Scientist: A loop glutamate, paired with two antibody arginines, marks this site on the HIT domain-containing protein from Legionellales.

The target is: MFSIDERILNSSVFVCESRLSTVLVKNDSRFPWLLLVPRVEGVQEITQLSPKQQLVLMEEIDLFSRVLQACCEPDKLNIGALGNIVSQLHIHIVARFKTDIAWPHSVWQPLADSCSYDLQTLEIFIGRIKEQITCLSRPADLLLFPK

The starting antibody Fv is: VH: EVQLVESGGGLVQPGGSLRLSCAASGFTFKLYDMNWVRQAPGKGLEWVGEIRYIAKSYTTHYAESVKGRFTISRDDSKNSLYLQMNSLKTEDTAVYYCARKRFQFLPTGKFALVFDPWGQGTTVTVSS VL: DIVMTQTPLSLSVTPGQPASISCKSSQSLLKSPGLIYFNWVLQKPGQSPQRLIYEASSHDSGVPDRFSGSGSGTDFTLKISRVEAEDVGVYYCMQLVGLPTFGQGTKLEIK

The two are predicted to dock like this:
Amino acid sequence: MFSIDERILNSSVFVCESRLSTVLVKNDSRFPWLLLVPRVEGVQEITQLSPKQQLVLMEEIDLFSRVLQACCEPDKLNIGALGNIVSQLHIHIVARFKTDIAWPHSVWQPLADSCSYDLQTLEIFIGRIKEQITCLSRPADLLLFPK
Amino acid sequence: EVQLVESGGGLVQPGGSLRLSCAASGFTFKLYDMNWVRQAPGKGLEWVGEIRYIAKSYTTHYAESVKGRFTISRDDSKNSLYLQMNSLKTEDTAVYYCARKRFQFLPTGKFALVFDPWGQGTTVTVSS
Amino acid sequence: DIVMTQTPLSLSVTPGQPASISCKSSQSLLKSPGLIYFNWVLQKPGQSPQRLIYEASSHDSGVPDRFSGSGSGTDFTLKISRVEAEDVGVYYCMQLVGLPTFGQGTKLEIK
Repeated sequence: MFSIDERILNSSVFVCESRLSTVLVKNDSRFPWLLLVPRVEGVQEITQLSPKQQLVLMEEIDLFSRVLQACCEPDKLNIGALGNIVSQLHIHIVARFKTDIAWPHSVWQPLADSCSYDLQTLEIFIGRIKEQITCLSRPADLLLFPK
Repeated sequence: EVQLVESGGGLVQPGGSLRLSCAASGFTFKLYDMNWVRQAPGKGLEWVGEIRYIAKSYTTHYAESVKGRFTISRDDSKNSLYLQMNSLKTEDTAVYYCARKRFQFLPTGKFALVFDPWGQGTTVTVSS
Repeated sequence: DIVMTQTPLSLSVTPGQPASISCKSSQSLLKSPGLIYFNWVLQKPGQSPQRLIYEASSHDSGVPDRFSGSGSGTDFTLKISRVEAEDVGVYYCMQLVGLPTFGQGTKLEIK
């Protein structure tokens, strides 16, 4: 039975379910940050997905990257799958700014003082993400999209 | 390169009509609210109006000085913004700019509103 | 409409000296959850407007650090610590709480 690791759930907020992935916002106000968790039991690496699933994942990375770009117009995106702490496969899509606390270094290193979003700001940000998903996705791209 | 280019300015008599265009490139135009701002000769900036993007049902808003005479529209398939100006008056003489409204992420985790970019402007002269 | 009032309307400054521009709004631009809907826009001679300061005090890395914005609520200030020749132009304050409105502009010139 598929389930998302509690460490992912406890640090993020649900957005939607796409064809393959559950999509979440990581609750870290230092960076606009999406997580894609493929809904495949026991998968820890991209290579364990079928070729068809890998193609769908790449389409989803593209879609949600464009969503994040539209929301905040970053200087760069950083995209990665690490798994050194939480081994369940999850894809990070991180908006990066030349003014952010970690530039030009990665966000996947020890950094001082993470911060949660205040609730109103997070609700506004998720609302904007959902608006961009509505504009950029096709009906077939989504399985669950609560309003 | 994110860019806005206005066109369609010219000389027109009072009571006449003119249609301005703003061509967008370097960004996904359909995802952004768009604005018109004008500047009369030797004067400051005056907001003219906005058109919201598709997620806001293309809703428009206008400055009181132009309401009922000007109509903003957009064609997302052509990445183009338009300003239809009718019943023109001499006080409508100005350089007309288009501007994109967008959010700017802040180190505090909040999103500020900005106009970025602005176009180069197109000149409308209303005189007899 | 929210009225934006700039002072002074014209400023002539010796190079290397400081400059200060004030803007007052007819109602508060600070809104929940603590965001300030106030920007400074610069129009250099012969150019279109460009953003300079956003959210009262933030700027892009390409804007020189000699520019600083401050203020909250209804009272805002733009300071230039040492004016340079390239700073010549017209500075506008603007608000985005309601339908956008601009100050009258402050023309900065070099003596």

How should I read the comparisons?

Colleague: Every complex is a computed model, so each outcome is a prediction, not a measurement. Numbering is sequential along each chain. Antibody residues carry VH or VL, and all others are the target's.

Scientist: What does VH leucine 31 to phenylalanine do?

Colleague: This CDR-H1 leucine rests against Cys135 and Leu136 on a target helix. The mutation brings a large predicted loss against the start. No reliable pose emerges, perhaps because the ring is too bulky.

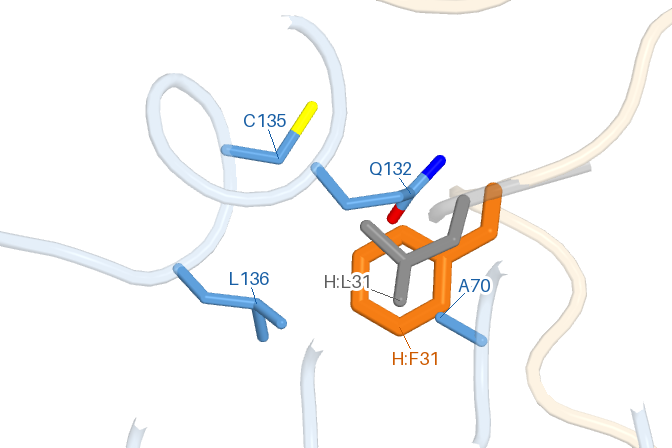
VH leucine 31 to phenylalanine, with the old side chain gray, the new one orange, and target residues including Cys135 and Leu136 blue. Throughout, dashed lines are the polar contacts of just the one model drawn; a bond that most other predictions lack is treated as absent in the text.

Scientist: And VH glycine 109 to aspartate?

Colleague: The glycine, in CDR-H3, grazes Ser29, Tyr117 and Thr121. Computed binding goes down sharply, leaving the pose uncertain. There may be little room for a side chain, charged or otherwise.

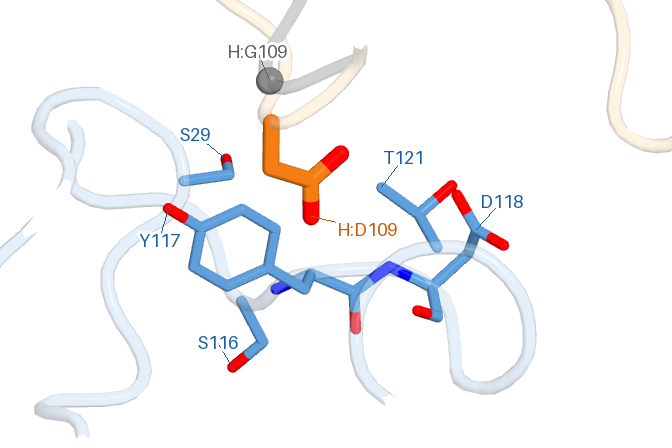
VH glycine 109 to aspartate, overlaid on the earlier pose near Ser29, Tyr117 and Thr121.

Scientist: What about VH tyrosine 53 to aspartate?

Colleague: From CDR-H2, the tyrosine hydrogen-bonds to Glu131 and Gln132 and leans on Cys135. The variant underperforms badly in silico and has no dependable placement. Repulsion between the aspartate and Glu131 is a plausible cause.

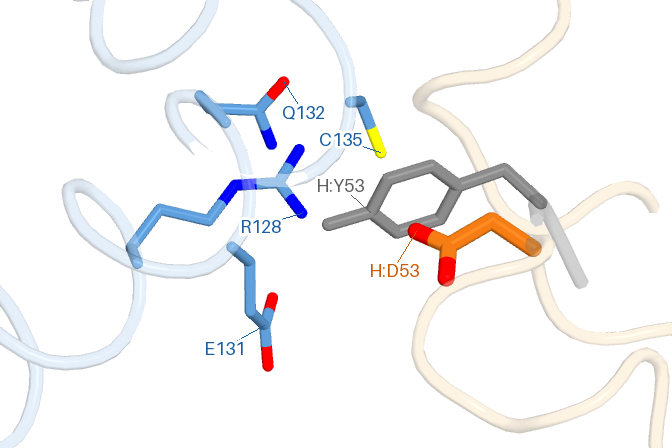
VH tyrosine 53 to aspartate, with Glu131, Gln132 and Cys135.

Scientist: How does VH glycine 109 to leucine fare?

Colleague: It replaces the same glycine beside Ser29, Tyr117 and Thr121, and is predicted to impair binding severely. The complex is again uncertain. With both a greasy and an acidic side chain disfavored, I suspect crowding or a backbone shape that needs glycine.

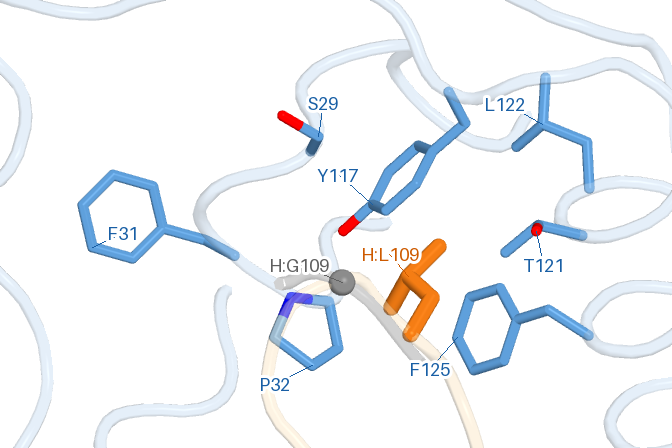
VH glycine 109 to leucine, with Ser29, Tyr117, Thr121 and Phe125.

Scientist: And VH leucine 31 to alanine?

Colleague: This shortens the side chain touching Cys135 and Leu136. It outperforms the start in silico and becomes the running best. The alanine's backbone hydrogen-bonds to Gln132, VH Lys30 and VH Ile54 settle against Cys135, and VH Tyr53 packs against Gln132. A smaller residue probably lets both loops sit closer to the helix.

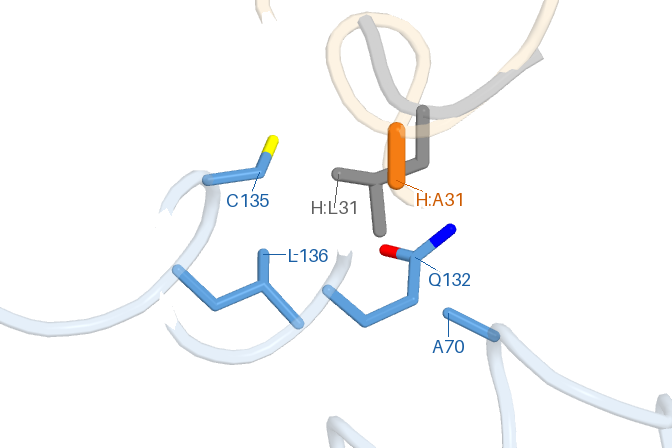
VH leucine 31 to alanine, with Gln132, Cys135 and Leu136.

Scientist: With that alanine kept, what does VH arginine 100 to leucine do?

Colleague: This CDR-H3 arginine forms a salt bridge with Glu73, the loop glutamate. The predicted loss is large, and no trustworthy pose remains. Leucine cannot pair with a carboxylate, which suggests that the bridge is an anchor.

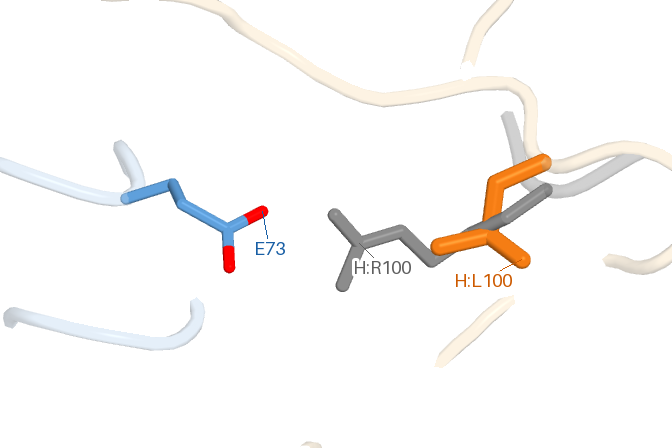
VH arginine 100 to leucine, overlaid on the earlier pose beside Glu73.

Scientist: What about VH glycine 109 to serine?

Colleague: The glycine only brushes Ser29, Tyr117 and Thr121. Computed binding goes far down from the running best, with the placement unresolved. Even a small side chain seems too much, whether for the available space or the loop's shape.

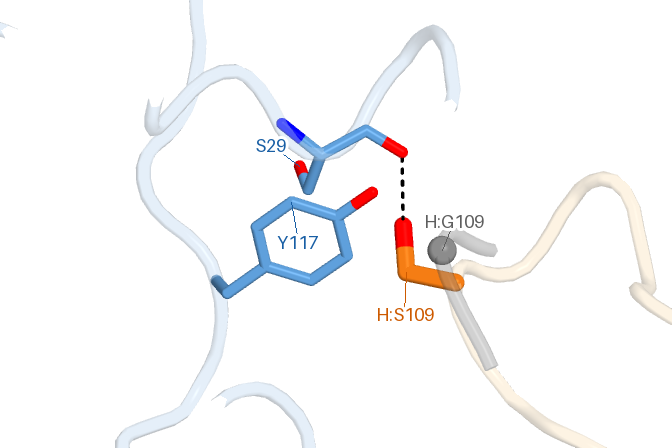
VH glycine 109 to serine, with Ser29 and Tyr117.

Scientist: The next step is VH alanine 55 to asparagine. What happens?

Colleague: The alanine, in CDR-H2, lies against Glu131. The mutation is predicted to impair binding. Asparagine hydrogen-bonds to the Glu131 backbone, but VH Ala31 loses its bond to Gln132, and packing disappears between VH Tyr53 and Gln132 and between VH Ile54 and Cys135. The new bond apparently costs the surrounding fit.

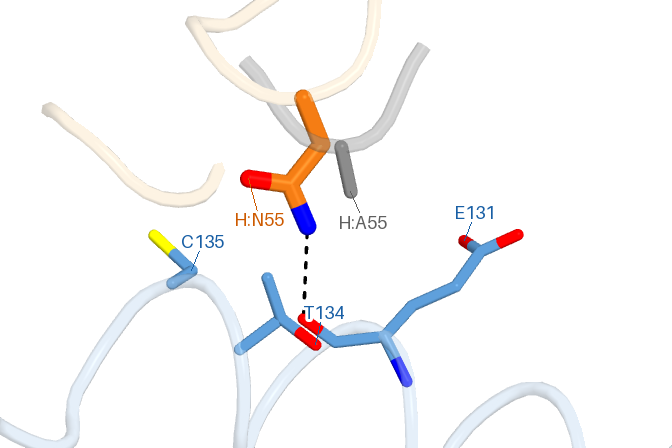
VH alanine 55 to asparagine, with Glu131, Thr134 and Cys135.

Scientist: And VH arginine 102 to glutamine?

Colleague: In the running best, this CDR-H3 arginine lies along Glu73. The variant underperforms in silico. Glutamine hydrogen-bonds to Glu73, and contacts appear elsewhere with Ala70, Ile124 and Arg128, but losses include VH Phe105 against Arg30 and VH Phe111 against Cys72. Positive charge near the glutamate may matter more than added hydrogen bonds.

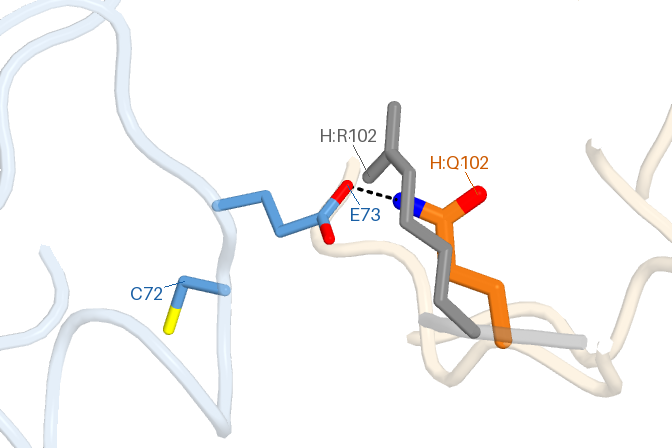
VH arginine 102 to glutamine, with Cys72 and Glu73.

Scientist: How about VH tyrosine 53 to asparagine?

Colleague: The tyrosine bonds to Glu131 and Gln132 while packing against Gln132 and Cys135. Computed binding goes up, making this the running best. Asparagine keeps a hydrogen bond to Glu131 and touches Cys135. VH Ala55 reaches Thr134, although VH Lys56 loses its salt bridge to Glu131 and VH Asp33 comes near that like charge. Given the similarly sized aspartate's result, neutrality probably matters here.

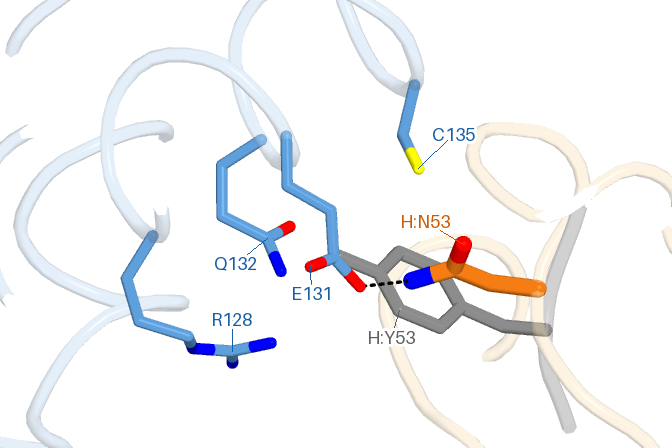
VH tyrosine 53 to asparagine, with Glu131, Gln132 and Cys135.

Scientist: Carrying both mutations, what does VH lysine 30 to arginine give?

Colleague: This CDR-H1 lysine now rests on Leu136. Computed binding is about level, so lysine stays. Arginine hydrogen-bonds to the Cys135 backbone but approaches the positive Arg66, and the effects may cancel.

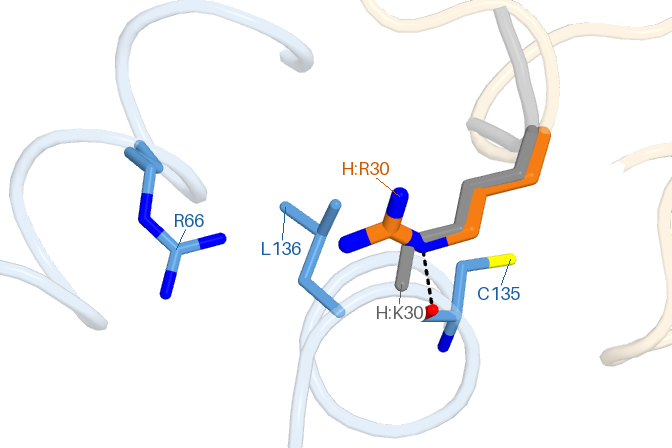
VH lysine 30 to arginine, with Arg66, Cys135 and Leu136.

Scientist: And VH alanine 31 to serine?

Colleague: Alanine holds Gln132 through its backbone. The prediction is essentially unchanged, and alanine is retained. Serine keeps that bond and adds another to Gln132 through its hydroxyl, which perhaps only repays the cost of shedding water.

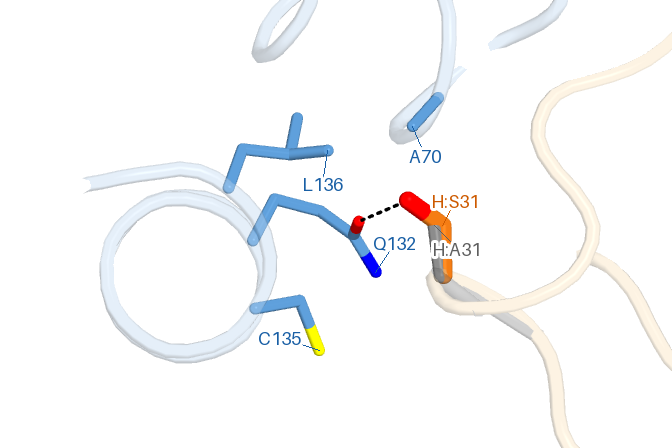
VH alanine 31 to serine, with Ala70, Gln132 and Leu136.

Scientist: What does VL serine 32 to asparagine do?

Colleague: The serine, in CDR-L1, hydrogen-bonds to Gln120. This step gives a predicted gain and joins the running best. Asparagine packs against Ile124 instead, VH Phe105 meets Tyr117, and VH Phe111 gains contact with Thr121 as VL Pro33 loses it. The benefit may come partly from better seating of those CDR-H3 rings.

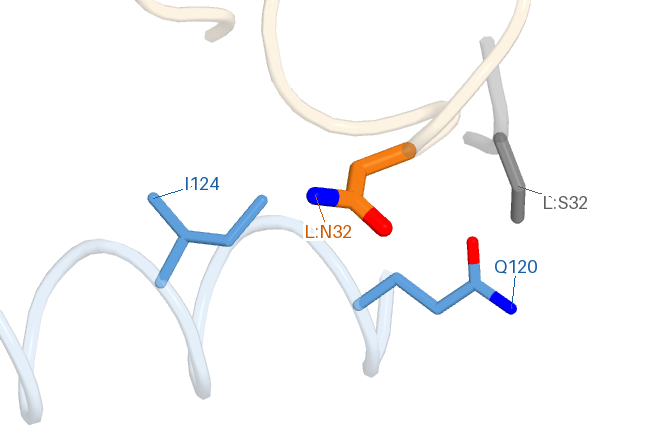
VL serine 32 to asparagine, with Gln120 and Ile124.

Scientist: How does VH proline 107 to glycine compare?

Colleague: This CDR-H3 proline scarcely reaches Thr99. The designs roughly tie in silico, so proline remains. Glycine skims Ser29, VH Gly109 makes a backbone-to-backbone hydrogen bond with Ser29, and the VL Gly34 backbone bonds to Thr121. VH Phe111 replaces VH Phe105 against Tyr117. Extra loop flexibility might offset the new bonds.

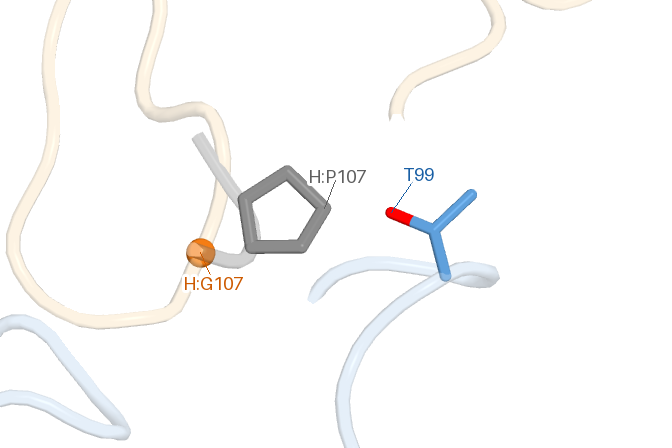
VH proline 107 to glycine, with Thr99.

Scientist: And VH alanine 31 to asparagine?

Colleague: The alanine's contact is still its backbone bond to Gln132. The result is a predicted loss. Asparagine preserves that bond, adds a side-chain bond to Gln132, and packs against Ala70, Gln132 and Leu136. These contacts don't explain the loss, though it fits a preference for small residues here.

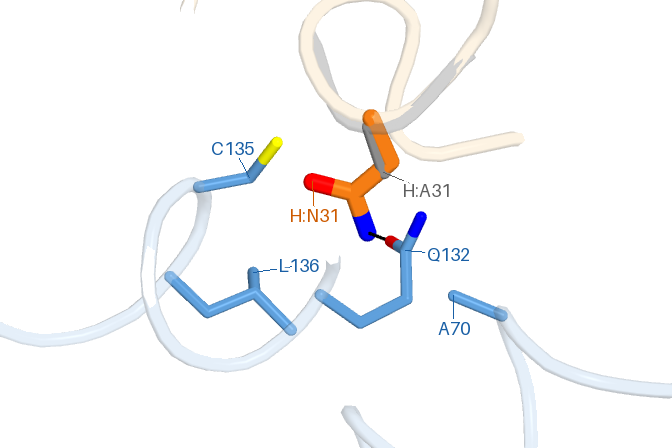
VH alanine 31 to asparagine, with Ala70, Gln132 and Leu136.

Scientist: Which design ranks highest overall?

Colleague: The one combining VH leucine 31 to alanine, VH tyrosine 53 to asparagine and VL serine 32 to asparagine. It far outperforms the start in silico, and its interface is modelled with confidence.

Its sequence is: VH: EVQLVESGGGLVQPGGSLRLSCAASGFTFKAYDMNWVRQAPGKGLEWVGEIRNIAKSYTTHYAESVKGRFTISRDDSKNSLYLQMNSLKTEDTAVYYCARKRFQFLPTGKFALVFDPWGQGTTVTVSS VL: DIVMTQTPLSLSVTPGQPASISCKSSQSLLKNPGLIYFNWVLQKPGQSPQRLIYEASSHDSGVPDRFSGSGSGTDFTLKISRVEAEDVGVYYCMQLVGLPTFGQGTKLEIK

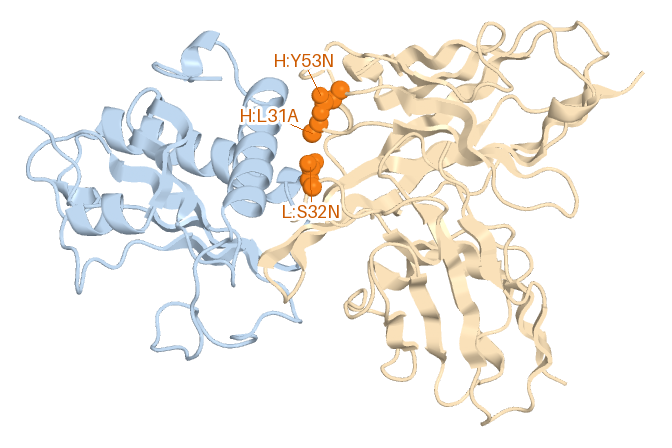
The whole final complex, with the target pale blue, the binder pale orange, and side chains that differ from the start as orange spheres.

Scientist: So what does this target want from a binder?

Colleague: The predictions favor positive charge at Glu73, supplied by VH Arg100 and VH Arg102, with a hydrogen bond from VH Tyr32. Along the helix from Glu131 to Leu136, they favor compact residues: alanine or serine at VH 31, neutral asparagine at VH 53 and alanine at VH 55. Asparagine suits VL 32, against Ile124.

Aromatic rings provide much of the modelled packing, though no step tests them. VH Phe103 lies on Ile124 and Arg128, VH Phe105 on Arg30, Phe31, Pro32, Phe97 and Tyr117, and VH Phe111 on Thr121 and Phe125.

The predictions argue against bulk at VH 31, an acid at VH 53, removing either arginine's charge, replacing VH Gly109, or adding a hydrogen bond at the expense of neighboring contacts.